The binder covered a surface of an endolysin from Hyphomicrobiales where aromatic and aliphatic side chains lie among charged ones, spread over strands, loops and short stretches of helix.

Target sequence: MTLTARSLKRLDGVHPDLVRVVERAAATTSQPFQVIEGVRSLARQRQLVNRGASKTLNSRHLSGHAVDLMAMIGTRVSWEVPLYYRIADAMKEAARDLGVPLEWGGDWASFFDGPHFQLPWSTYPKSANPARAAAPPDVSERAETRASRVLAIGDRGAAVRTLQDSLSRLGFALVQDGVFGPQTRRAVKAFQAFAGLAVDGIFGPVSARALRLALKRRVRPD

Starting binder: MSESERLIVEEAKRSDNILEKLDQIPKGDLSEEERIENEYLIFKIQGIQAGDFKELQRVREERRRQ

Predicted starting complex, target first:
Amino acid sequence: MTLTARSLKRLDGVHPDLVRVVERAAATTSQPFQVIEGVRSLARQRQLVNRGASKTLNSRHLSGHAVDLMAMIGTRVSWEVPLYYRIADAMKEAARDLGVPLEWGGDWASFFDGPHFQLPWSTYPKSANPARAAAPPDVSERAETRASRVLAIGDRGAAVRTLQDSLSRLGFALVQDGVFGPQTRRAVKAFQAFAGLAVDGIFGPVSARALRLALKRRVRPD
Amino acid sequence: MSESERLIVEEAKRSDNILEKLDQIPKGDLSEEERIENEYLIFKIQGIQAGDFKELQRVREERRRQ
Repeated sequence: MTLTARSLKRLDGVHPDLVRVVERAAATTSQPFQVIEGVRSLARQRQLVNRGASKTLNSRHLSGHAVDLMAMIGTRVSWEVPLYYRIADAMKEAARDLGVPLEWGGDWASFFDGPHFQLPWSTYPKSANPARAAAPPDVSERAETRASRVLAIGDRGAAVRTLQDSLSRLGFALVQDGVFGPQTRRAVKAFQAFAGLAVDGIFGPVSARALRLALKRRVRPD
Repeated sequence: MSESERLIVEEAKRSDNILEKLDQIPKGDLSEEERIENEYLIFKIQGIQAGDFKELQRVREERRRQ
């Protein structure tokens, strides 16, 4: 099967040995899969630990020594455990063929992490990743990060989808399409009015703080 | 109940609360990408819960032998 452009993007910064294993496994697997996560930020890792989805802040994902794969049935993602054993068979075979040591989260005694594959600590210390050592932070990436601190009409992407999800969870009507269009702007203005903020339809830091507080009140345990 | 059993039970309660909150989001309000993210989180949480349940059974079995 063929990895999607999104899967290939998620492999950015992953150790080349692990990328080669994934690509070879994709070519030979009896169970189609795609990449759901590669390199992970520390903020993301903290979020996962806080949600009970990971047991450690010291994740192999932080240094590009792990990937998480998702099983595919046609165009749908499946979370049926047996499919992950079949993916693991393909990954282990590819790793053997390439001489790459590999660990699978489904083999762990203390818990089961079927999507997870990693290069072992013993062979690949944290600093041993040429894909991460080769690239200083991109100036364009920093500029985009600063620009995304404010979301407004015309913006698109994951930050817009997160905003749309948050507003929808609070009961504001909108389409969650990752595009900050007229419906999203109307929902932001409605939220700003609800929160007692300036009603300008521009989602900046003040609106973000108010939104986080509103969500916290809605989902806080009693 | 031993302290080890108590800690495992409390962690399971925290995980159940998180799963309940994720389930409360109407599926119609999620994009496909958001739905996949939630399912991924649920799958990882459930894998950890299965391990916690196994550990609880081990601790109870060991106590019973004493």

The starting design rested mainly on its second helix. Binder Y40 and K44 met the area around target D68, F43 lay against target W79, and I48 lay against the target loop from A53 to K55. All structures and outcomes here were computed, with no binding measured. Each step made its swaps in the reference, the best design up to that point.

## Step 1: K21R+E32Y

The binder bearing K21R+E32Y was predicted to underperform the reference. Position 21, in the first helix, had no steady contact as lysine or arginine. Position 32, in the second, went from a free glutamate to a tyrosine that only grazed target T75 and V77. The pose shifted, but these sparse contacts did not explain the decline.

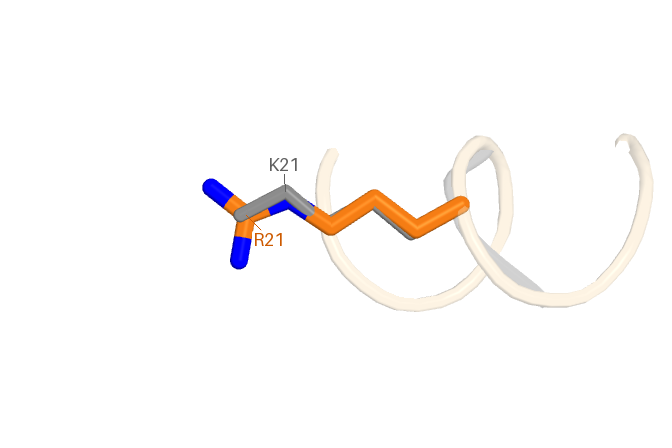
K21R with the old binder laid onto the new pose, old side chain gray and new orange; target residues, blue in these close-ups, are too distant to be drawn here. Only one of the repeated predictions is pictured each time, with dashes for its possible hydrogen bonds; the discussion ignores those that don't recur across predictions.

## Step 2: E33L+Y40T+I48S

E33L+Y40T+I48S was expected to impair binding severely. Binder Y40 had packed against target I36, D68 and W79 while hydrogen bonding to target E37, R40 and D68. Threonine, too short to span that site, lost those bonds. Serine at 48 kept target F111 and bonded to the F112 backbone but let go of A53 through K55, while position 33 stayed marginal. The pose shifted, and binder K44 lost its salt bridge to target D68. Shrinking the well-packed side chains was the likely cause, though their shares could not be separated.

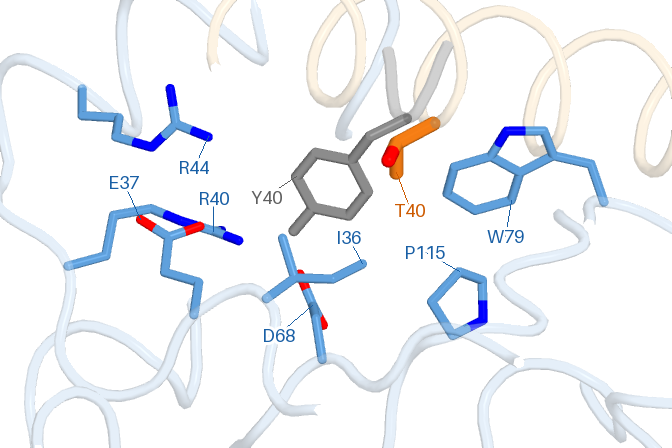
Y40T among target I36, E37, R40, R44, D68, W79 and P115.

## Step 3: E32D+E34V

In silico, the E32D+E34V variant's affinity fell far below the reference's. Neither second-helix position held a steady contact before or after, yet the pose moved. Aspartate and valine both favor helices less than glutamate does, so an effect on the binder's own shape was possible, but the contacts offered no explanation.

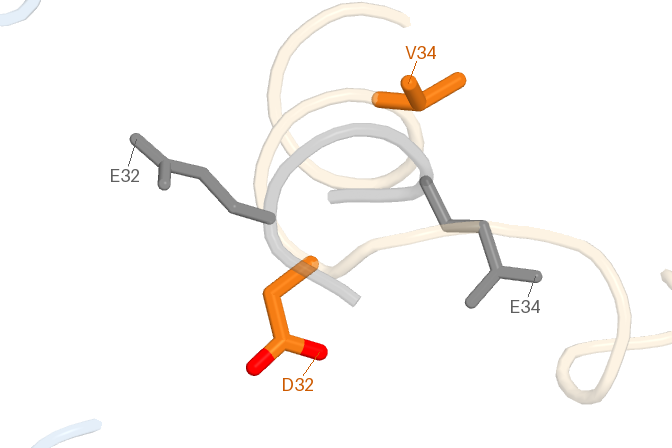
E32D and E34V with the old binder laid onto the new pose and no target residue near enough to draw.

## Step 4: D29P+E33Q+I36R

The binder carrying D29P+E33Q+I36R did far worse than the reference in the prediction. Loop position 29 remained out of contact, and glutamine at 33 lost a faint touch with target R6 and R10. Arginine at 36 still packed on target V77, but brought a charge to a hydrophobic contact. The pose shifted and binder Y40 lost its hydrogen bond to target E37, a disturbance that no single swap could be blamed for.

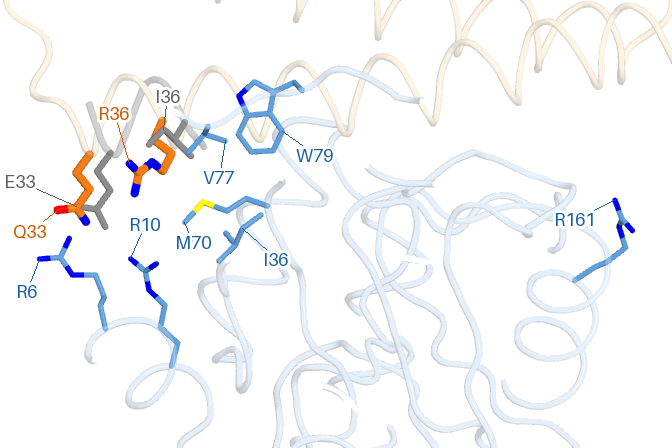
I36R and E33Q with target R6, R10, I36, M70, V77, W79 and R161.

## Step 5: D16E+E32P

D16E+E32P was predicted to improve binding, and this variant became the reference. Neither position had steady target contact in either form, but binder E11 gained a salt bridge to target K55. Glutamate suits a helix better than aspartate, and proline often fits near a helix's beginning, where position 32 sits. The swaps may therefore have helped indirectly, by settling the binder's shape.

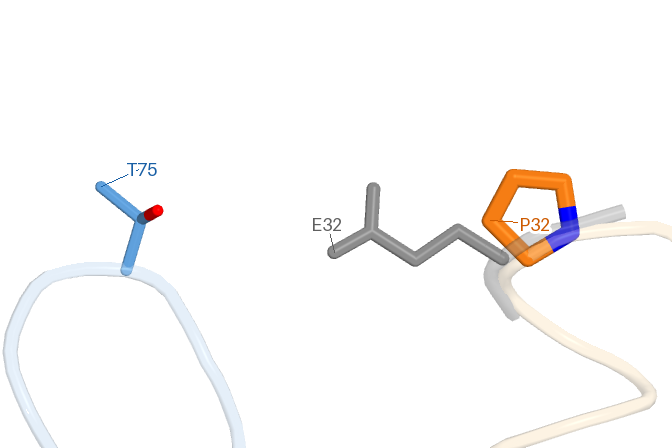
E32P near target T75.

## Step 6: L41V+K44Y+I48V

The computed affinity of the L41V+K44Y+I48V variant dropped sharply, and the binder could not be placed reliably. In the reference, L41 packed on target R51, K44 formed salt bridges with target D68 and D113, and I48 lay against target A53, S54, K55 and F111. Tyrosine cannot supply the positive charge that suits those aspartates, and both valines shortened packing side chains. These were plausible causes, though no new contacts could be read.

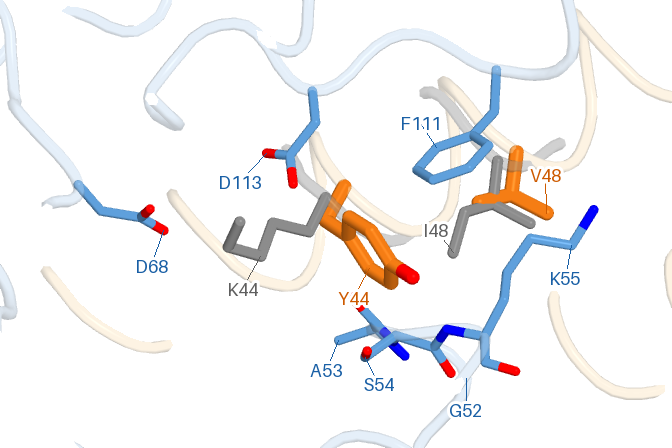
K44Y and I48V laid onto the earlier pose, with target G52 to K55, D68, F111 and D113.

## Step 7: E11Q+I36Y+F43H

The binder with E11Q+I36Y+F43H was modelled to underperform the reference by a wide margin. Neutral glutamine at 11 gave up the salt bridge to target K55. Tyrosine at 36 reached target M70 as well as V77, while binder Y40 lost its bond to target E37. F43 had packed against target W79, V81, Y84 and P115, whereas the smaller, more polar histidine kept only W79 and P115. Poorer filling of this hydrophobic pocket may have contributed.

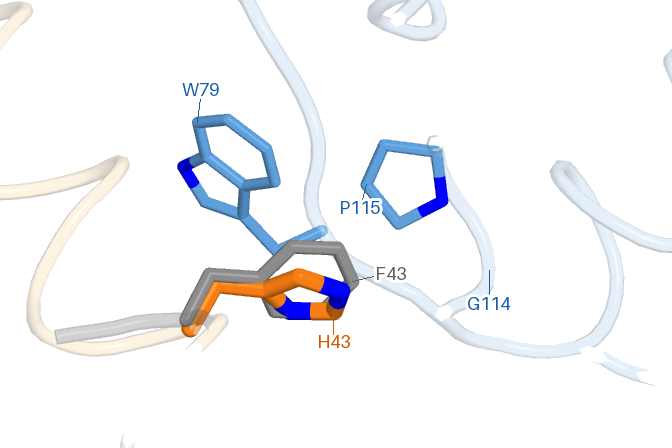
F43H with target W79, G114 and P115, the old binder laid onto the new pose.

## Step 8: E33D+E34Q+K54R

E33D+E34Q+K54R made little difference to predicted binding, and the reference stayed. Aspartate at 33 turned a glancing contact with target R6 into a salt bridge. Arginine at 54, where lysine had been free, hydrogen bonded to the backbone of target A109, and position 34 remained unengaged. Exposed polar contacts compete with water, which may be why these additions brought no net predicted gain.

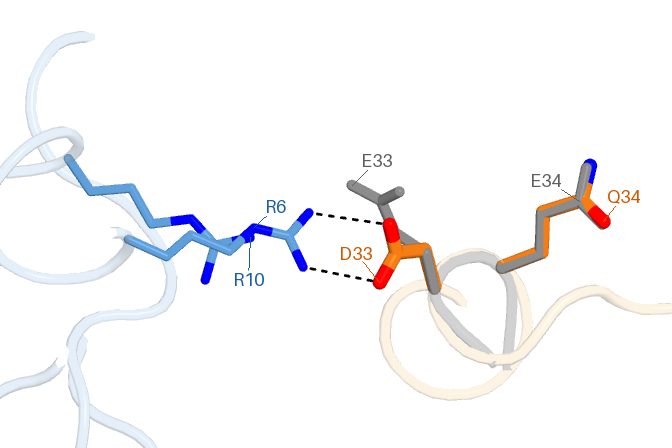
E33D and E34Q with target R6 and R10.

## Step 9: E39R+Y40N+L41V

In silico, the E39R+Y40N+L41V variant's affinity declined steeply. Arginine at 39 still packed on target W79 but lost the hydrogen bond that glutamate had accepted. Valine at 41 kept target R51. Asparagine at 40 retained only W79, losing tyrosine's other packing and its bonds to target E37, R40 and D68. As in step 2, a short polar residue seemed unable to replace a ring that holds a hydroxyl at its far end.

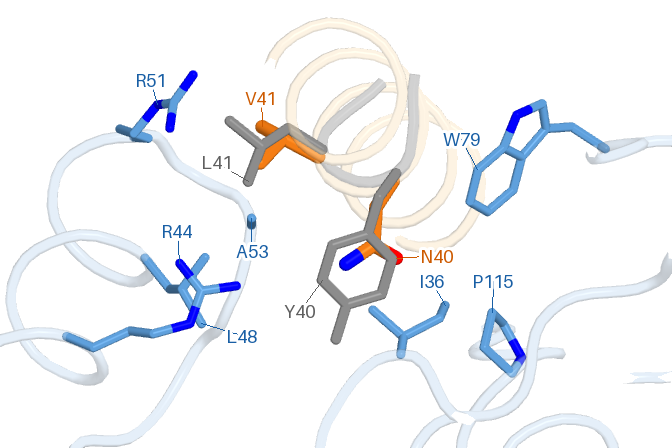
Y40N and L41V with target I36, R44, L48, R51, A53, W79 and P115.

## Step 10: V9I+I45V

The binder bearing V9I+I45V was predicted to perform like the reference, and was not kept. Position 9, in the first helix, made no steady contact either way. Valine at 45 packed on target A53 as isoleucine had, and binder K44 added packing against target D113. The A53 contact apparently did not need isoleucine's extra carbon.

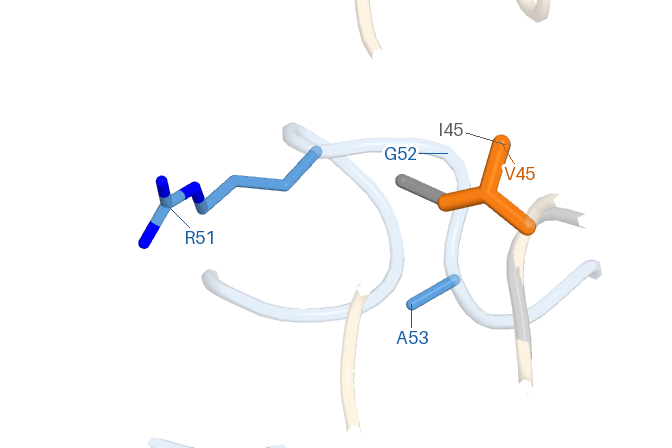
I45V beside target R51, G52 and A53, the old binder laid onto the new pose.

## Step 11: E33Y+I48G

E33Y+I48G was expected to weaken binding greatly, and no trustworthy pose emerged. E33 had only brushed target R6, whereas I48 had filled the space between the target's A53 to K55 loop and F111. Glycine leaves that space empty and also loosens a helix, making it the likelier culprit, although it was not tested alone.

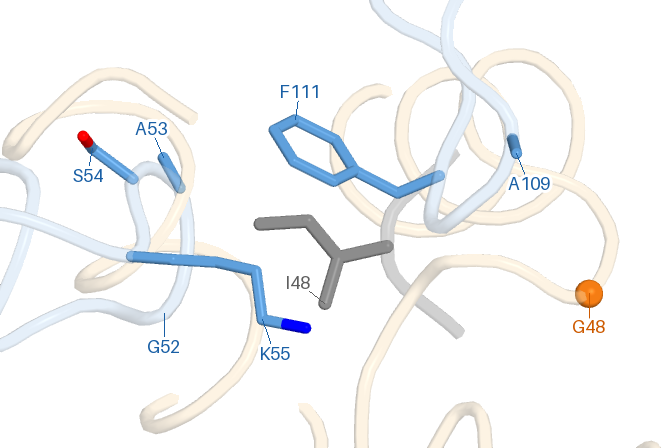
I48G laid onto the earlier pose, with target G52 to K55, A109 and F111.

## Step 12: V9I+F53P+K54R

The modelled affinity of the V9I+F53P+K54R variant sank far below the reference's. None of these positions had held a steady contact, and afterwards only P53 did, against target F112. The pose shifted: binder L56 reached target V81 and F112, and binder R60 the W79 backbone, while E11 lost target K55. The other swaps had appeared in neutral variants, so suspicion fell on proline, which could have bent the second helix.

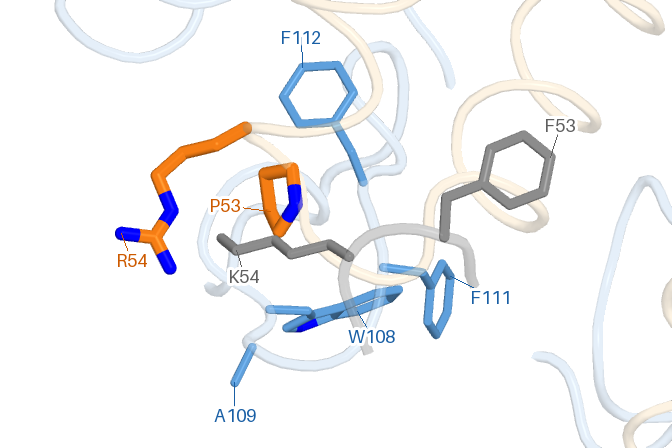
F53P and K54R with target W108, A109, F111 and F112, the old binder laid onto the new pose.

## Step 13: A12I+D23R+E33D

The binder bearing A12I+D23R+E33D outperformed the reference in the prediction and replaced it. First-helix positions 12 and 23 had no steady contact before or after. D33 formed a salt bridge with target R6, while binder E11 lost its bridge to target K55. The R6 bridge had also appeared in step 8 without a net gain, so it could not simply take the credit.

Models of this new reference also showed contacts with a further target patch, including binder K21 with target D177 and V179, and binder D29 and E34 with target R185. Whether the swaps encouraged these was unclear.

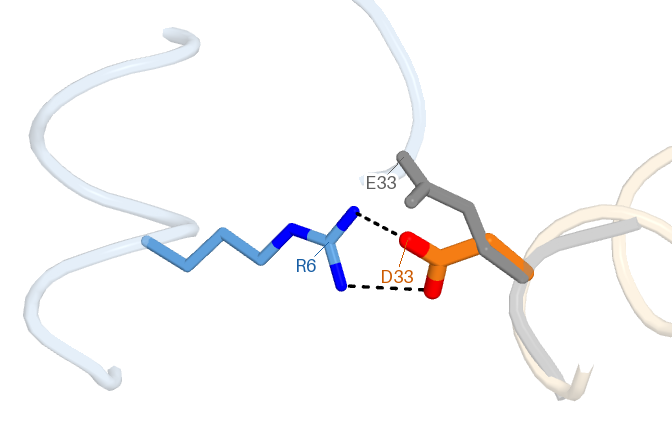
E33D beside target R6, the old binder laid onto the new pose.

## Step 14: L30F+F43L

L30F+F43L was predicted to impair binding. Phenylalanine at loop position 30 lost leucine's light touch on target R185. Leucine at 43 kept target W79 and P115 but, like histidine earlier, missed V81 and Y84, suggesting that hydrophobicity alone was not enough. Also lost were the backbone bonds from binder G47 to target F112 and from binder D29 to target R185, and binder E37's salt bridge to target R51.

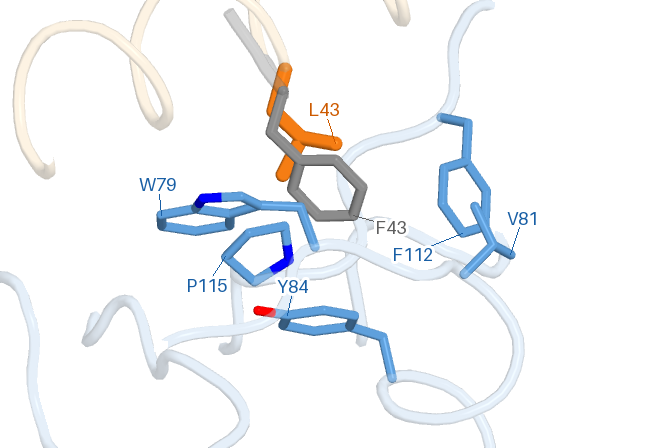
F43L with target W79, V81, Y84, F112 and P115.

## Step 15: E34P+F43Y

In silico, the E34P+F43Y variant's affinity was far lower than the reference's. Proline at 34 removed the salt bridge to target R185 and may have strained the helix. Tyrosine at 43 kept target W79 and P115 but traded V81 and Y84 for F112, perhaps because its hydroxyl fitted the pocket poorly. The pose shifted, and binder K21 left target D177 and V179.

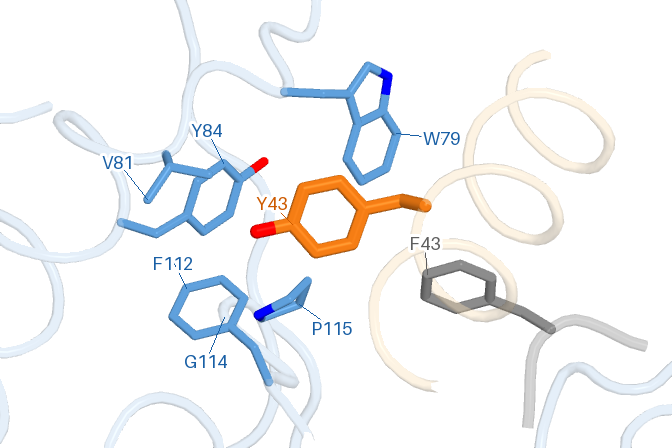
F43Y with target W79, V81, Y84, F112, G114 and P115, the old binder laid onto the new pose.

## Step 16: Y40E+F43Y+I45T

The binder carrying Y40E+F43Y+I45T was predicted to fall well short of the reference. Glutamate at 40 still packed on target I36 and W79, but lost tyrosine's hydrogen bonds and put a negative charge beside target D68, a likely repulsion. Y43 again missed target V81 and Y84, and threonine at 45 only skimmed target R51 to A53. The pose moved, and binder K21 again lost its partners.

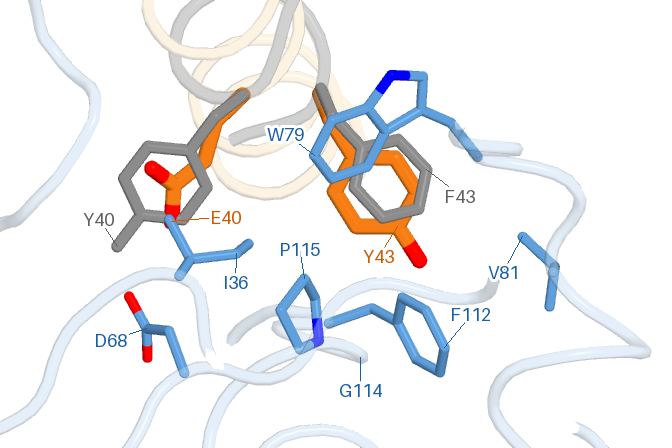
Y40E and F43Y with target I36, D68, W79, V81, F112, G114 and P115.

## The final design

The best design was the one from step 13, carrying A12I+D16E+D23R+E32P+E33D. It was predicted to bind far better than the start, with a confidently modelled interface.

Final binder: MSESERLIVEEIKRSENILEKLRQIPKGDLSPDERIENEYLIFKIQGIQAGDFKELQRVREERRRQ

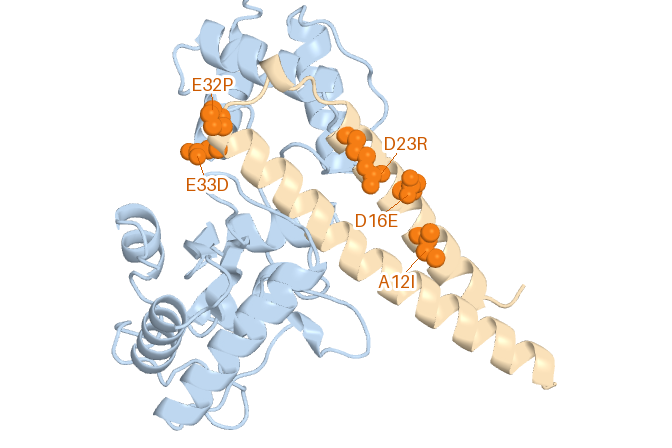
The final complex, target pale blue and binder pale orange, with side chains that differ from the start as orange spheres.

The predictions favored keeping the center of the second helix intact, although swaps always came in groups, so individual roles remained inferences. Binder position 40 suited tyrosine, packing on target I36 and W79 while bonding to target E37, R40 and D68. Position 43 suited phenylalanine, the only residue tried that reached target V81 and Y84. Position 44 suited a positive charge facing target D68 and D113, and position 48 a bulky aliphatic side chain against target A53 to K55 and F111. Binder G47 bonded to the target F112 backbone, and position 45 accepted isoleucine or valine.

Around that center, the favored design set acidic residues at 29, 33, 34 and 37 against target R186, R6, R185 and the R44 and R51 pair, respectively. Binder K21 met target D177, and L22 and I25 packed on target I153. The predictions disfavored variants that shrank 40 or 48, placed an acid beside target D68, replaced F43 or K44, or put proline at 34 or 53, further into the helix than the tolerated P32.